# Fitting a nanobody to a fungal GFA domain

A protein surface that mixes greasy side chains with polar groups poses a chemical problem: a binder has to cover the former while compensating the latter for the water it displaces. Our surface belonged to a GFA domain-containing protein from Mycenaceae, and our binder was a nanobody of 115 residues. All structures and binding outcomes here were computed, and none came from an assay.

The target sequence: MTPPAEAKTPTLPPVAWPEDAEIKVYTGGCHCKKIRYEFEHPDIYTMPVVDCNCSICEAKGYLMVYVREEKFKFTAGSEDDLTKYEFASRTASHRFCSTCGSSIGPIGKGILEGVVVVNVRTVDGIDLPRLQLQKNDGRSY

The starting nanobody: QLQLVESGGGLVQAGGSMRLSCAASRNIFIPLAGWHRQAPGKQRELVAKITVLGTEYADSVKGRFTISRDNTKNTVYLQMNSLKVEDTAVYYCAAAGGFDGPIYWGQGTQVTVSS

Predicted structure:
Amino acid sequence: MTPPAEAKTPTLPPVAWPEDAEIKVYTGGCHCKKIRYEFEHPDIYTMPVVDCNCSICEAKGYLMVYVREEKFKFTAGSEDDLTKYEFASRTASHRFCSTCGSSIGPIGKGILEGVVVVNVRTVDGIDLPRLQLQKNDGRSY
Amino acid sequence: QLQLVESGGGLVQAGGSMRLSCAASRNIFIPLAGWHRQAPGKQRELVAKITVLGTEYADSVKGRFTISRDNTKNTVYLQMNSLKVEDTAVYYCAAAGGFDGPIYWGQGTQVTVSS
Repeated sequence: MTPPAEAKTPTLPPVAWPEDAEIKVYTGGCHCKKIRYEFEHPDIYTMPVVDCNCSICEAKGYLMVYVREEKFKFTAGSEDDLTKYEFASRTASHRFCSTCGSSIGPIGKGILEGVVVVNVRTVDGIDLPRLQLQKNDGRSY
Repeated sequence: QLQLVESGGGLVQAGGSMRLSCAASRNIFIPLAGWHRQAPGKQRELVAKITVLGTEYADSVKGRFTISRDNTKNTVYLQMNSLKVEDTAVYYCAAAGGFDGPIYWGQGTQVTVSS
């Protein structure tokens, strides 16, 4: 993996996607395939993927990218097939398949309404060593 | 602990400009940042916020204030142009760290706009 020299940028996610970014369509879902989704995102390998060490992110194994809600849709299953967990500030609903337990990523609430977070471990065909991980020391909050 | 440090406040004439800075004490992920202000005798109000979805502004400052961030310095800025006496307040930086943490607030910086 390339050192994060070109990621001299801080661990903050982009406020908006680059204006000229090539947008791709990704698919994914839970292990048992009850939940399937697709979403639009710039080439994931060219964007920071957030690896946070806070308790929930570690427990769930999240590797996170962020999309607007209108760029994400289920292609099988629905929110009713997901178990949801909320705590602390309740700015997110952590969602996992009610059957197989796969954590597809949290969805924003309140001040984060409209933000969908996708756990890239659940995205089809992702080559994890190619990800540009941006470490986040959430435990130090 | 995450600490947010505001700077750049002070005294400015009406019609003038000022830039506030909010620096985090650590280079860490901040998915939501914003500026609030509190004038004497008033409730604290949102001025501007920046998220992964983009920027939002209070109606009273649209077109005059711009929120931005410098990814290389983990710093959030508020550029304030065409300042009015009504903009006089203590300005607070706020950030939400991660999905399992609280909202962090800075100590505030005074902005005073004189006529």

Numbering runs sequentially along each chain, without an antibody scheme. At each step, a script mutated the running best, which at first was the starting nanobody.

## Glutamine in place of Leu53

The binder bearing glutamine in place of Leu53, in the CDR2 loop, was predicted to stick to the target worse than the starting design. Neither version could be placed reliably on the target, so contacts offered no explanation.

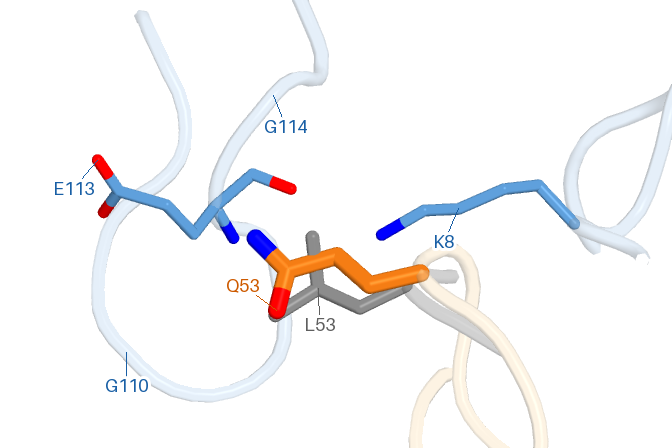
Binder Leu53 (gray) and Gln53 (orange) with target Lys8, Gly110, Glu113 and Gly114 (blue), the old binder laid onto the new pose. Throughout, dashed lines are the polar contacts of just the one model drawn; the description keeps to bonds found in a majority of the models.

## Phenylalanine in place of Leu53

The variant with phenylalanine in place of Leu53 outperformed the start in predicted binding and became the running best. Now a definite pose emerged. Phe53 rested against target Tyr66, Val67, Arg68 and Val115, and its backbone hydrogen-bonded to that arginine. A flat ring probably covered this patch more fully than leucine or glutamine could.

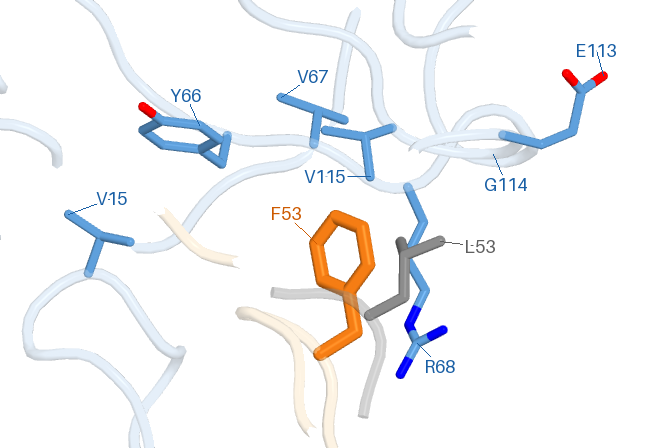
Phenylalanine in place of binder Leu53, with target Tyr66, Val67, Arg68 and Val115.

## Threonine in place of Ile30

With threonine in place of Ile30, in CDR1, the binder was predicted to grip the target worse. Isoleucine had leaned on target Asn136, whereas the variant had no dependable pose. In this background, the smaller, more polar side chain may have supplied too little packing.

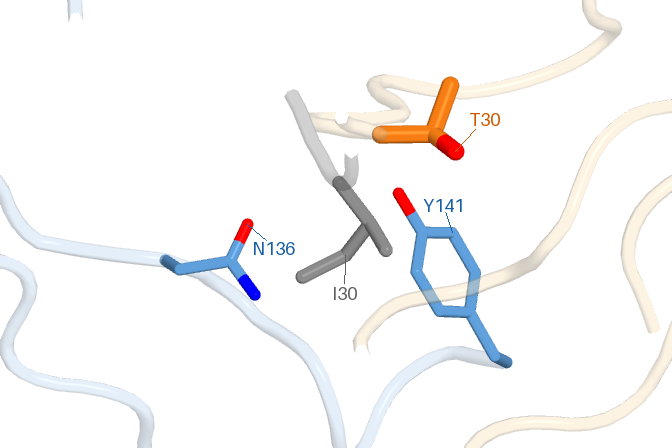
Threonine in place of binder Ile30, laid onto the earlier pose, with target Asn136 and Tyr141.

## Tryptophan in place of Phe53, serine of Asp100, glutamine of Gly101

Predicted affinity fell sharply with tryptophan in place of Phe53, serine in place of Asp100 and glutamine in place of Gly101. Phe53 had covered the patch around target Tyr66. In CDR3, Asp100 had met target Cys54, Phe87 and the Ser55 backbone, while the backbone of binder Gly101 had hydrogen-bonded to target Ser89. No reliable pose remained, and the blame could not be divided.

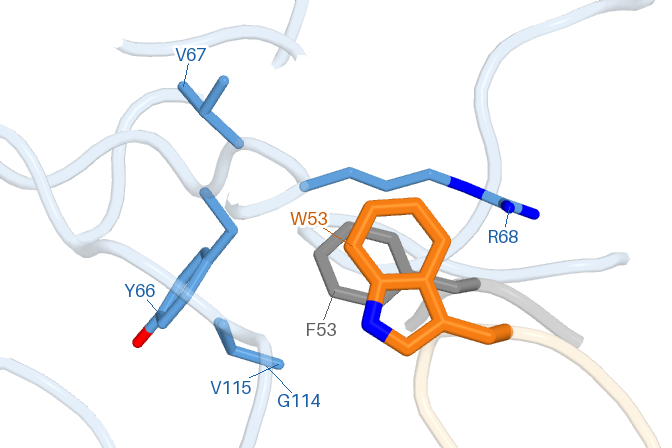
Tryptophan in place of binder Phe53, with target Tyr66, Val67, Arg68 and Val115.

## Leucine in place of Pro31

The binder bearing leucine in place of Pro31, in CDR1, was expected to stick about as well as the running best, and was not kept. Proline had only grazed target Pro13; leucine reached target Tyr66 and Leu112. The pose shifted, bringing binder Ile30 onto target Tyr141 but taking binder Phe29 off target Pro14 and Val15. Gains and losses apparently cancelled.

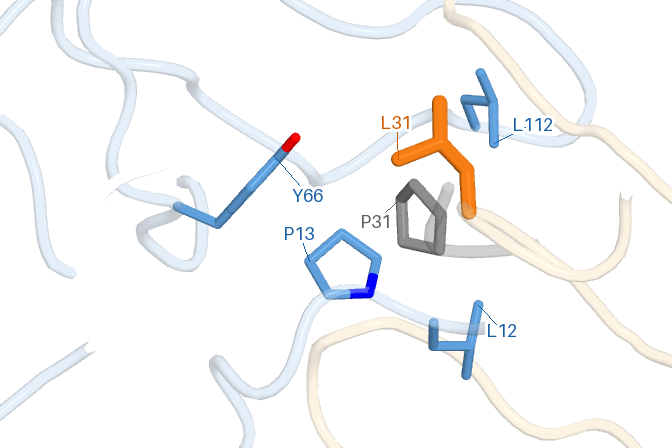
Leucine in place of binder Pro31, with target Pro13, Tyr66 and Leu112.

## Threonine in place of Phe29, serine of Phe99

The variant with threonine in place of Phe29 and serine in place of Phe99 fell far below the running best in modelled binding. In CDR1, Phe29 had contacted target Pro14, Val15, Val50, Gln134 and Asn136. In CDR3, Phe99 had nestled against target Cys57, Ala92, His94 and Pro106. The pose became uncertain, plausibly because small hydroxyl side chains could not replace so much nonpolar surface, although neither mutation was tried alone.

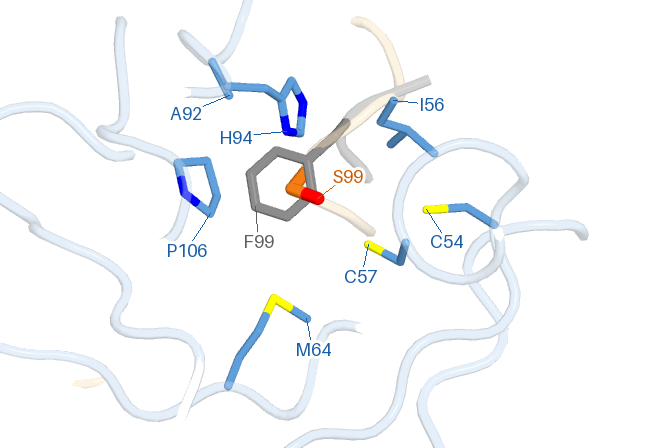
Serine in place of binder Phe99, with target Cys57, Ala92, His94 and Pro106.

## Isoleucine in place of Asp100

With isoleucine in place of Asp100, the binder's computed grip weakened. Aspartate had lain against target Cys54 and Phe87 and hydrogen-bonded to the target's Ser55 backbone. An isoleucine side chain cannot make that bond, which may explain why this variant found no settled pose.

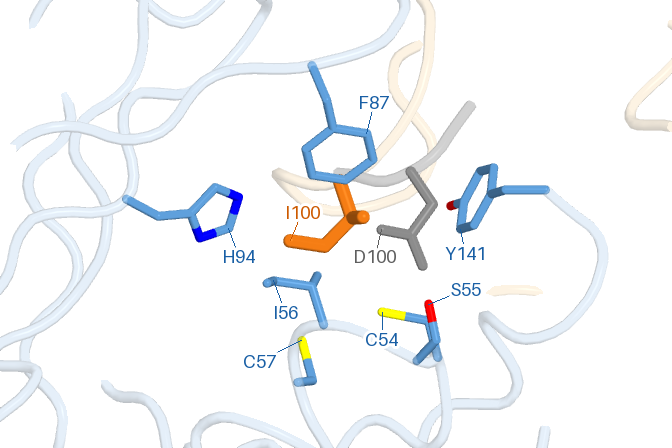
Isoleucine in place of binder Asp100, with target Cys54, Ser55 and Phe87.

## Tyrosine in place of Phe53, glutamate of Asp100

Predicted affinity decreased with tyrosine in place of Phe53 and glutamate in place of Asp100. Both mutations were conservative, adding a hydroxyl and a methylene respectively, yet the earlier contacts around target Tyr66 and Ser55 gave way to an uncertain pose. Either site might have been sensitive to the extra length.

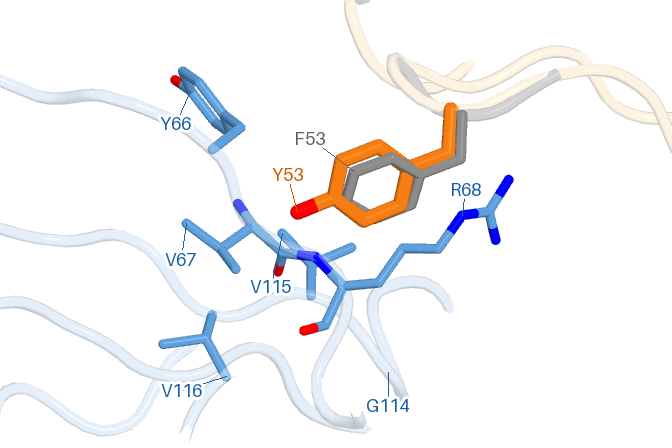
Tyrosine in place of binder Phe53, laid onto the earlier pose, with target Tyr66, Arg68 and Val115.

## Leucine in place of Pro31, tyrosine of Leu32

The binder bearing leucine in place of Pro31 and tyrosine in place of Leu32 was predicted to stick better, and both CDR1 mutations were carried forward. The pose shifted, with Leu31 again reaching target Tyr66 and Leu112. Binder Leu32 had contacted target Ile111 and Leu112, while tyrosine kept only Ile111. Binder Phe99 gained target Val117, and binder Asp100 paired its backbone with that of target Ser89.

Since Leu31 alone had made little difference, the comparison pointed to Tyr32, perhaps acting with Leu31 to reseat the loops.

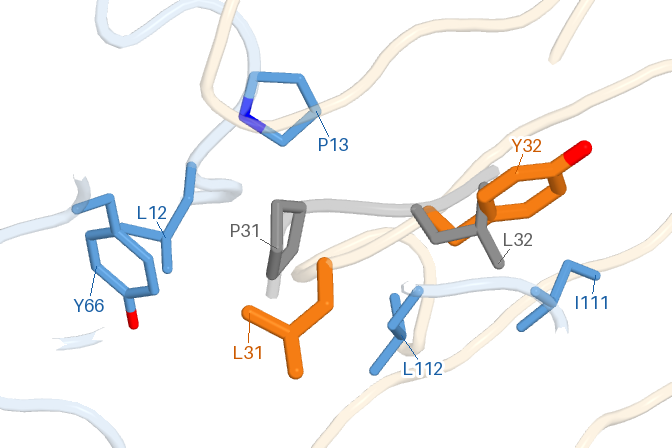
Leucine and tyrosine in place of binder Pro31 and Leu32, with target Tyr66, Ile111 and Leu112.

## Phenylalanine in place of Tyr32, valine of Thr51

The variant with phenylalanine in place of Tyr32 and valine in place of Thr51 underperformed the running best in predicted binding. The new ring kept target Ile111 and added Leu112, while binder position 51, in CDR2, made no lasting contact either way. However, the pose moved, and binder Asp100 lost its backbone bonding to target Ser89. Either missing hydroxyl could have mattered indirectly, through loop shape.

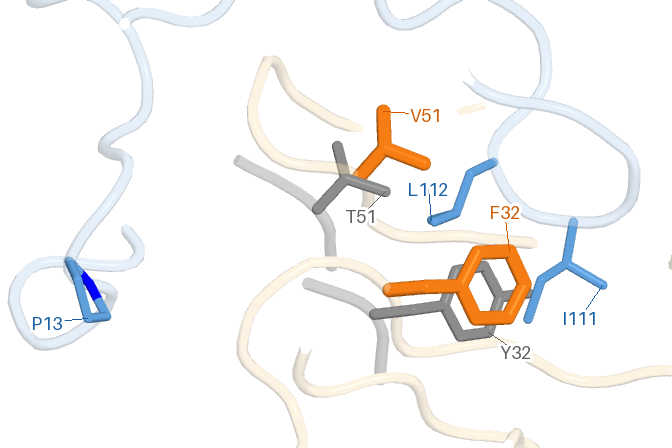
Phenylalanine and valine in place of binder Tyr32 and Thr51, with target Pro13, Ile111 and Leu112.

## Glutamate in place of Phe53

With glutamate in place of Phe53, the binder was expected to grip worse. Glutamate lay against target Arg68 and formed a salt bridge with it, but surrendered the ring's contacts with target Tyr66, Val67 and Val115. The charge pair seemingly did not repay the lost packing.

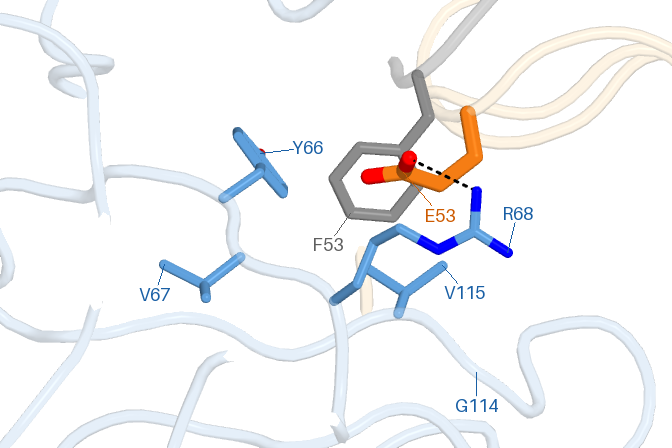
Glutamate in place of binder Phe53, with target Tyr66, Val67, Arg68 and Val115.

## Threonine in place of Ile30, glycine of Pro102, aspartate of Ile103

Predicted affinity increased with threonine in place of Ile30, glycine in place of Pro102 and aspartate in place of Ile103, giving a new running best. Thr30 kept isoleucine's contacts with target Leu12 and Tyr141 and added a hydrogen bond to that tyrosine. In CDR3, Gly102, like the proline, merely brushed the target. Asp103 retained packing against target Thr91 and Ile111 while bonding to target Ser89 through both side chain and backbone.

Thr30 had been unfavorable alone, but its surroundings had since changed. It may now have helped, or its companions may have outweighed it.

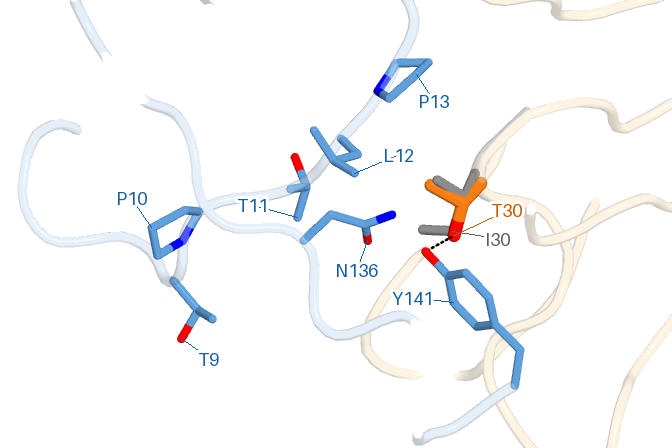
Threonine in place of binder Ile30, with target Leu12, Asn136 and Tyr141.

## Glycine in place of Ala96, alanine of Gly101, threonine of Asp103

The binder bearing glycine in place of Ala96, alanine in place of Gly101 and threonine in place of Asp103 was predicted to stick worse. Gly96 lost alanine's contact with target Leu112. Ala101 touched target Tyr141 but gave up backbone bonds to target Ser89 and Arg90, and Thr103 held only target Ile111. Any of these CDR3 losses could have contributed.

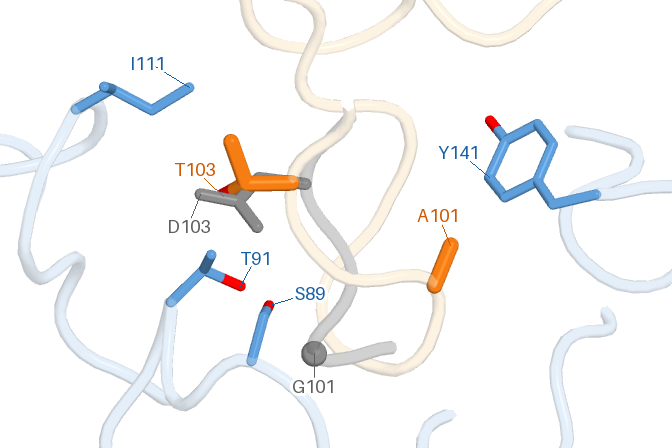
Alanine and threonine in place of binder Gly101 and Asp103, with target Ser89, Ile111 and Tyr141, the old binder laid onto the new pose.

## Glutamate in place of Arg26 and Asp103

The variant with glutamate in place of both Arg26 and Asp103 roughly paralleled the running best in computed binding and was not adopted. Position 26, in CDR1, skimmed target Ser140 and Tyr141 with either charge. Glu103 exchanged bonds to target Ser89 for a bond to the target's Ile111 backbone. Binder Asp100 gained bonds to target Ser55, possibly helping to balance the exchange.

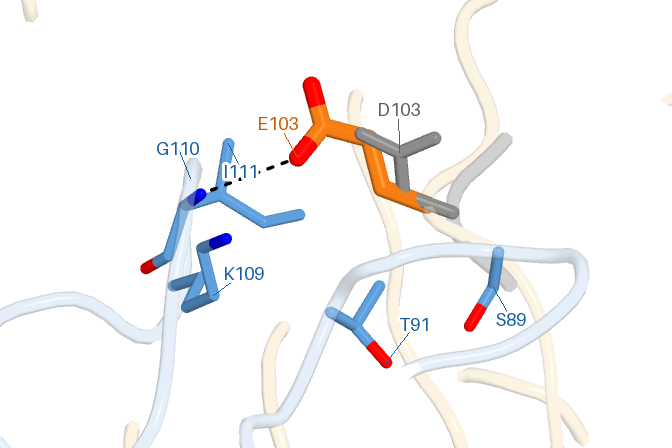
Glutamate in place of binder Asp103, with target Ser89, Thr91 and Ile111.

## Lysine in place of Val52, arginine of Gly101, leucine of Asp103

With lysine in place of Val52, arginine in place of Gly101 and leucine in place of Asp103, the modelled grip was far worse. In CDR2, Val52 had paired backbones with target Val15 and rested on target Tyr66 and Val115, while both CDR3 residues had bonded to target Ser89. No trustworthy pose survived. Long cationic side chains and a lost carboxylate were plausible causes, but this step could not separate them.

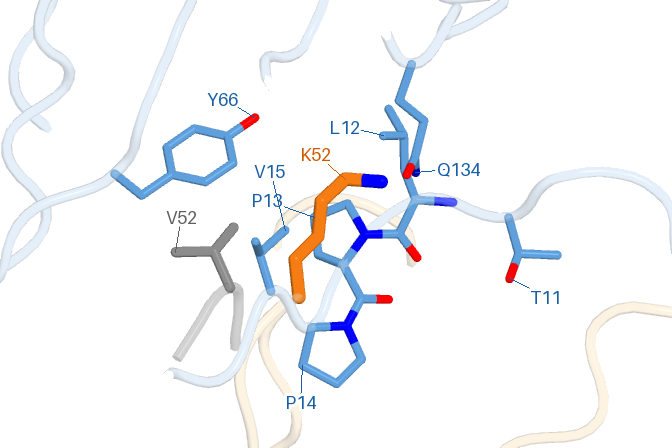
Lysine in place of binder Val52, laid onto the earlier pose, with target Pro14, Val15 and Tyr66.

## Leucine in place of Thr30, glycine of Asp100, aspartate of Gly102

Predicted affinity was about maintained with leucine in place of Thr30, glycine in place of Asp100 and aspartate in place of Gly102, so the running best stood. Leu30 kept target Leu12 and traded target Tyr141 for Thr11. Gly100 scarcely reached target Phe87, where aspartate had rested. Asp102 bonded to the target's Ser89 backbone, perhaps offsetting the backbone pairing that binder Gly101 lost.

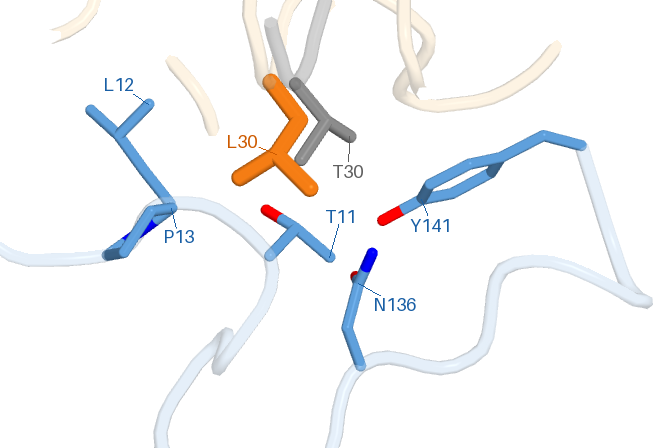
Leucine in place of binder Thr30, with target Thr11, Leu12 and Tyr141.

## Isoleucine in place of Asp103

The binder bearing isoleucine in place of Asp103 was predicted to stick worse than the running best. Contact with target Thr91 and Ile111 persisted, but this residue's bonds to target Ser89 vanished. The pose shifted, and binder Phe99 lost target His94 and Pro106. This reversion isolated Asp103's contribution and suggested that its polar bonding helped position CDR3.

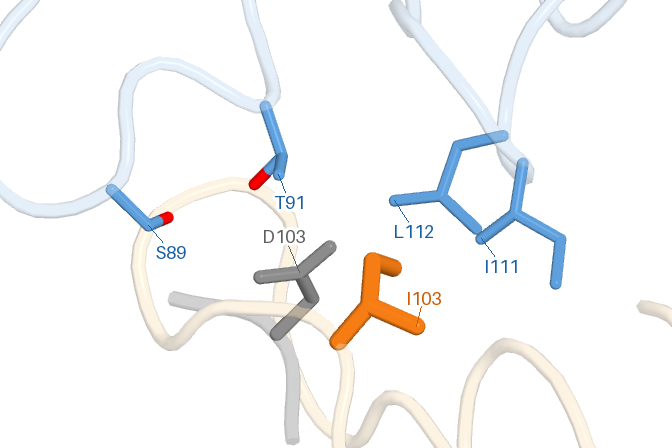
Isoleucine in place of binder Asp103, with target Ser89, Thr91 and Ile111.

## Phenylalanine in place of Leu31

The variant with phenylalanine in place of Leu31 roughly matched the running best in predicted binding and was not kept. Leucine had rested on target Leu112, and the ring turned to target Tyr66, apparently an even trade of nonpolar contact.

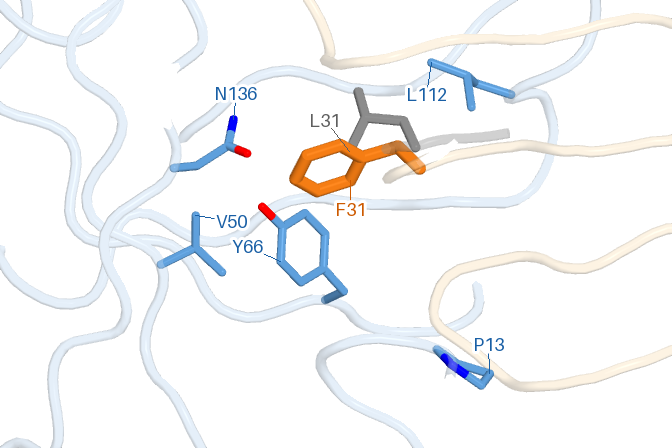
Phenylalanine in place of binder Leu31, with target Pro13, Tyr66 and Leu112.

## What this target wants from a binder

The overall best carried Thr30, Leu31, Tyr32, Phe53, Gly102 and Asp103. It was predicted to bind far better than the start, although confidence in its interface was only moderate.

Its sequence: QLQLVESGGGLVQAGGSMRLSCAASRNIFTLYAGWHRQAPGKQRELVAKITVFGTEYADSVKGRFTISRDNTKNTVYLQMNSLKVEDTAVYYCAAAGGFDGGDYWGQGTQVTVSS

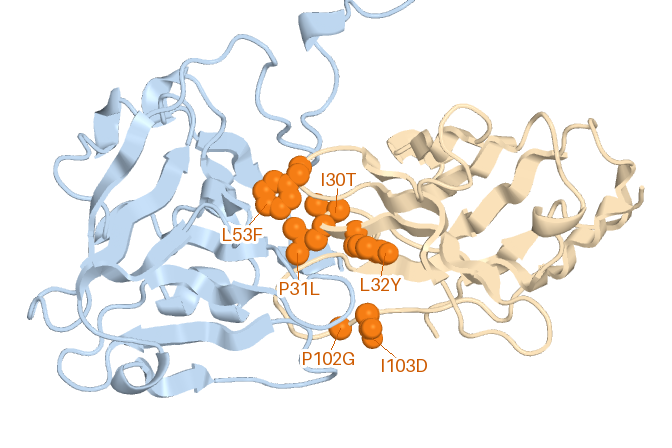
The whole final complex, with the target pale blue, the binder pale orange and the side chains that differ from the start as orange spheres.

The predictions favored an interface built around aromatic rings. Binder Phe53 covered target Tyr66, Val67, Arg68 and Val115, while binder Phe99 sat among target Met64, Tyr66, Ala92, Pro106, Leu112 and Val117. Compact nonpolar residues filled in around them, with binder Val52 on target Tyr66 and Val115 and binder Ala96 on target Leu112. Binder Tyr32 and the framework's Trp105 covered target Ile111, and binder position 31 accepted leucine or phenylalanine.

Along the target's Ser89 loop, the predictions favored hydrogen bonding, with glycine at binder position 101 for backbone pairing and a carboxylate at 103. Binder positions 26, 30, 100 and 102 looked more negotiable, depending on their neighbors.

They disfavored leucine, glutamine or glutamate at binder position 53, and isoleucine at 103 in the final setting. Less certainly, because the mutations came in groups, they also argued against enlarging Phe53, stripping the rings from Phe29 and Phe99, or putting long, charged side chains at 52 and 101.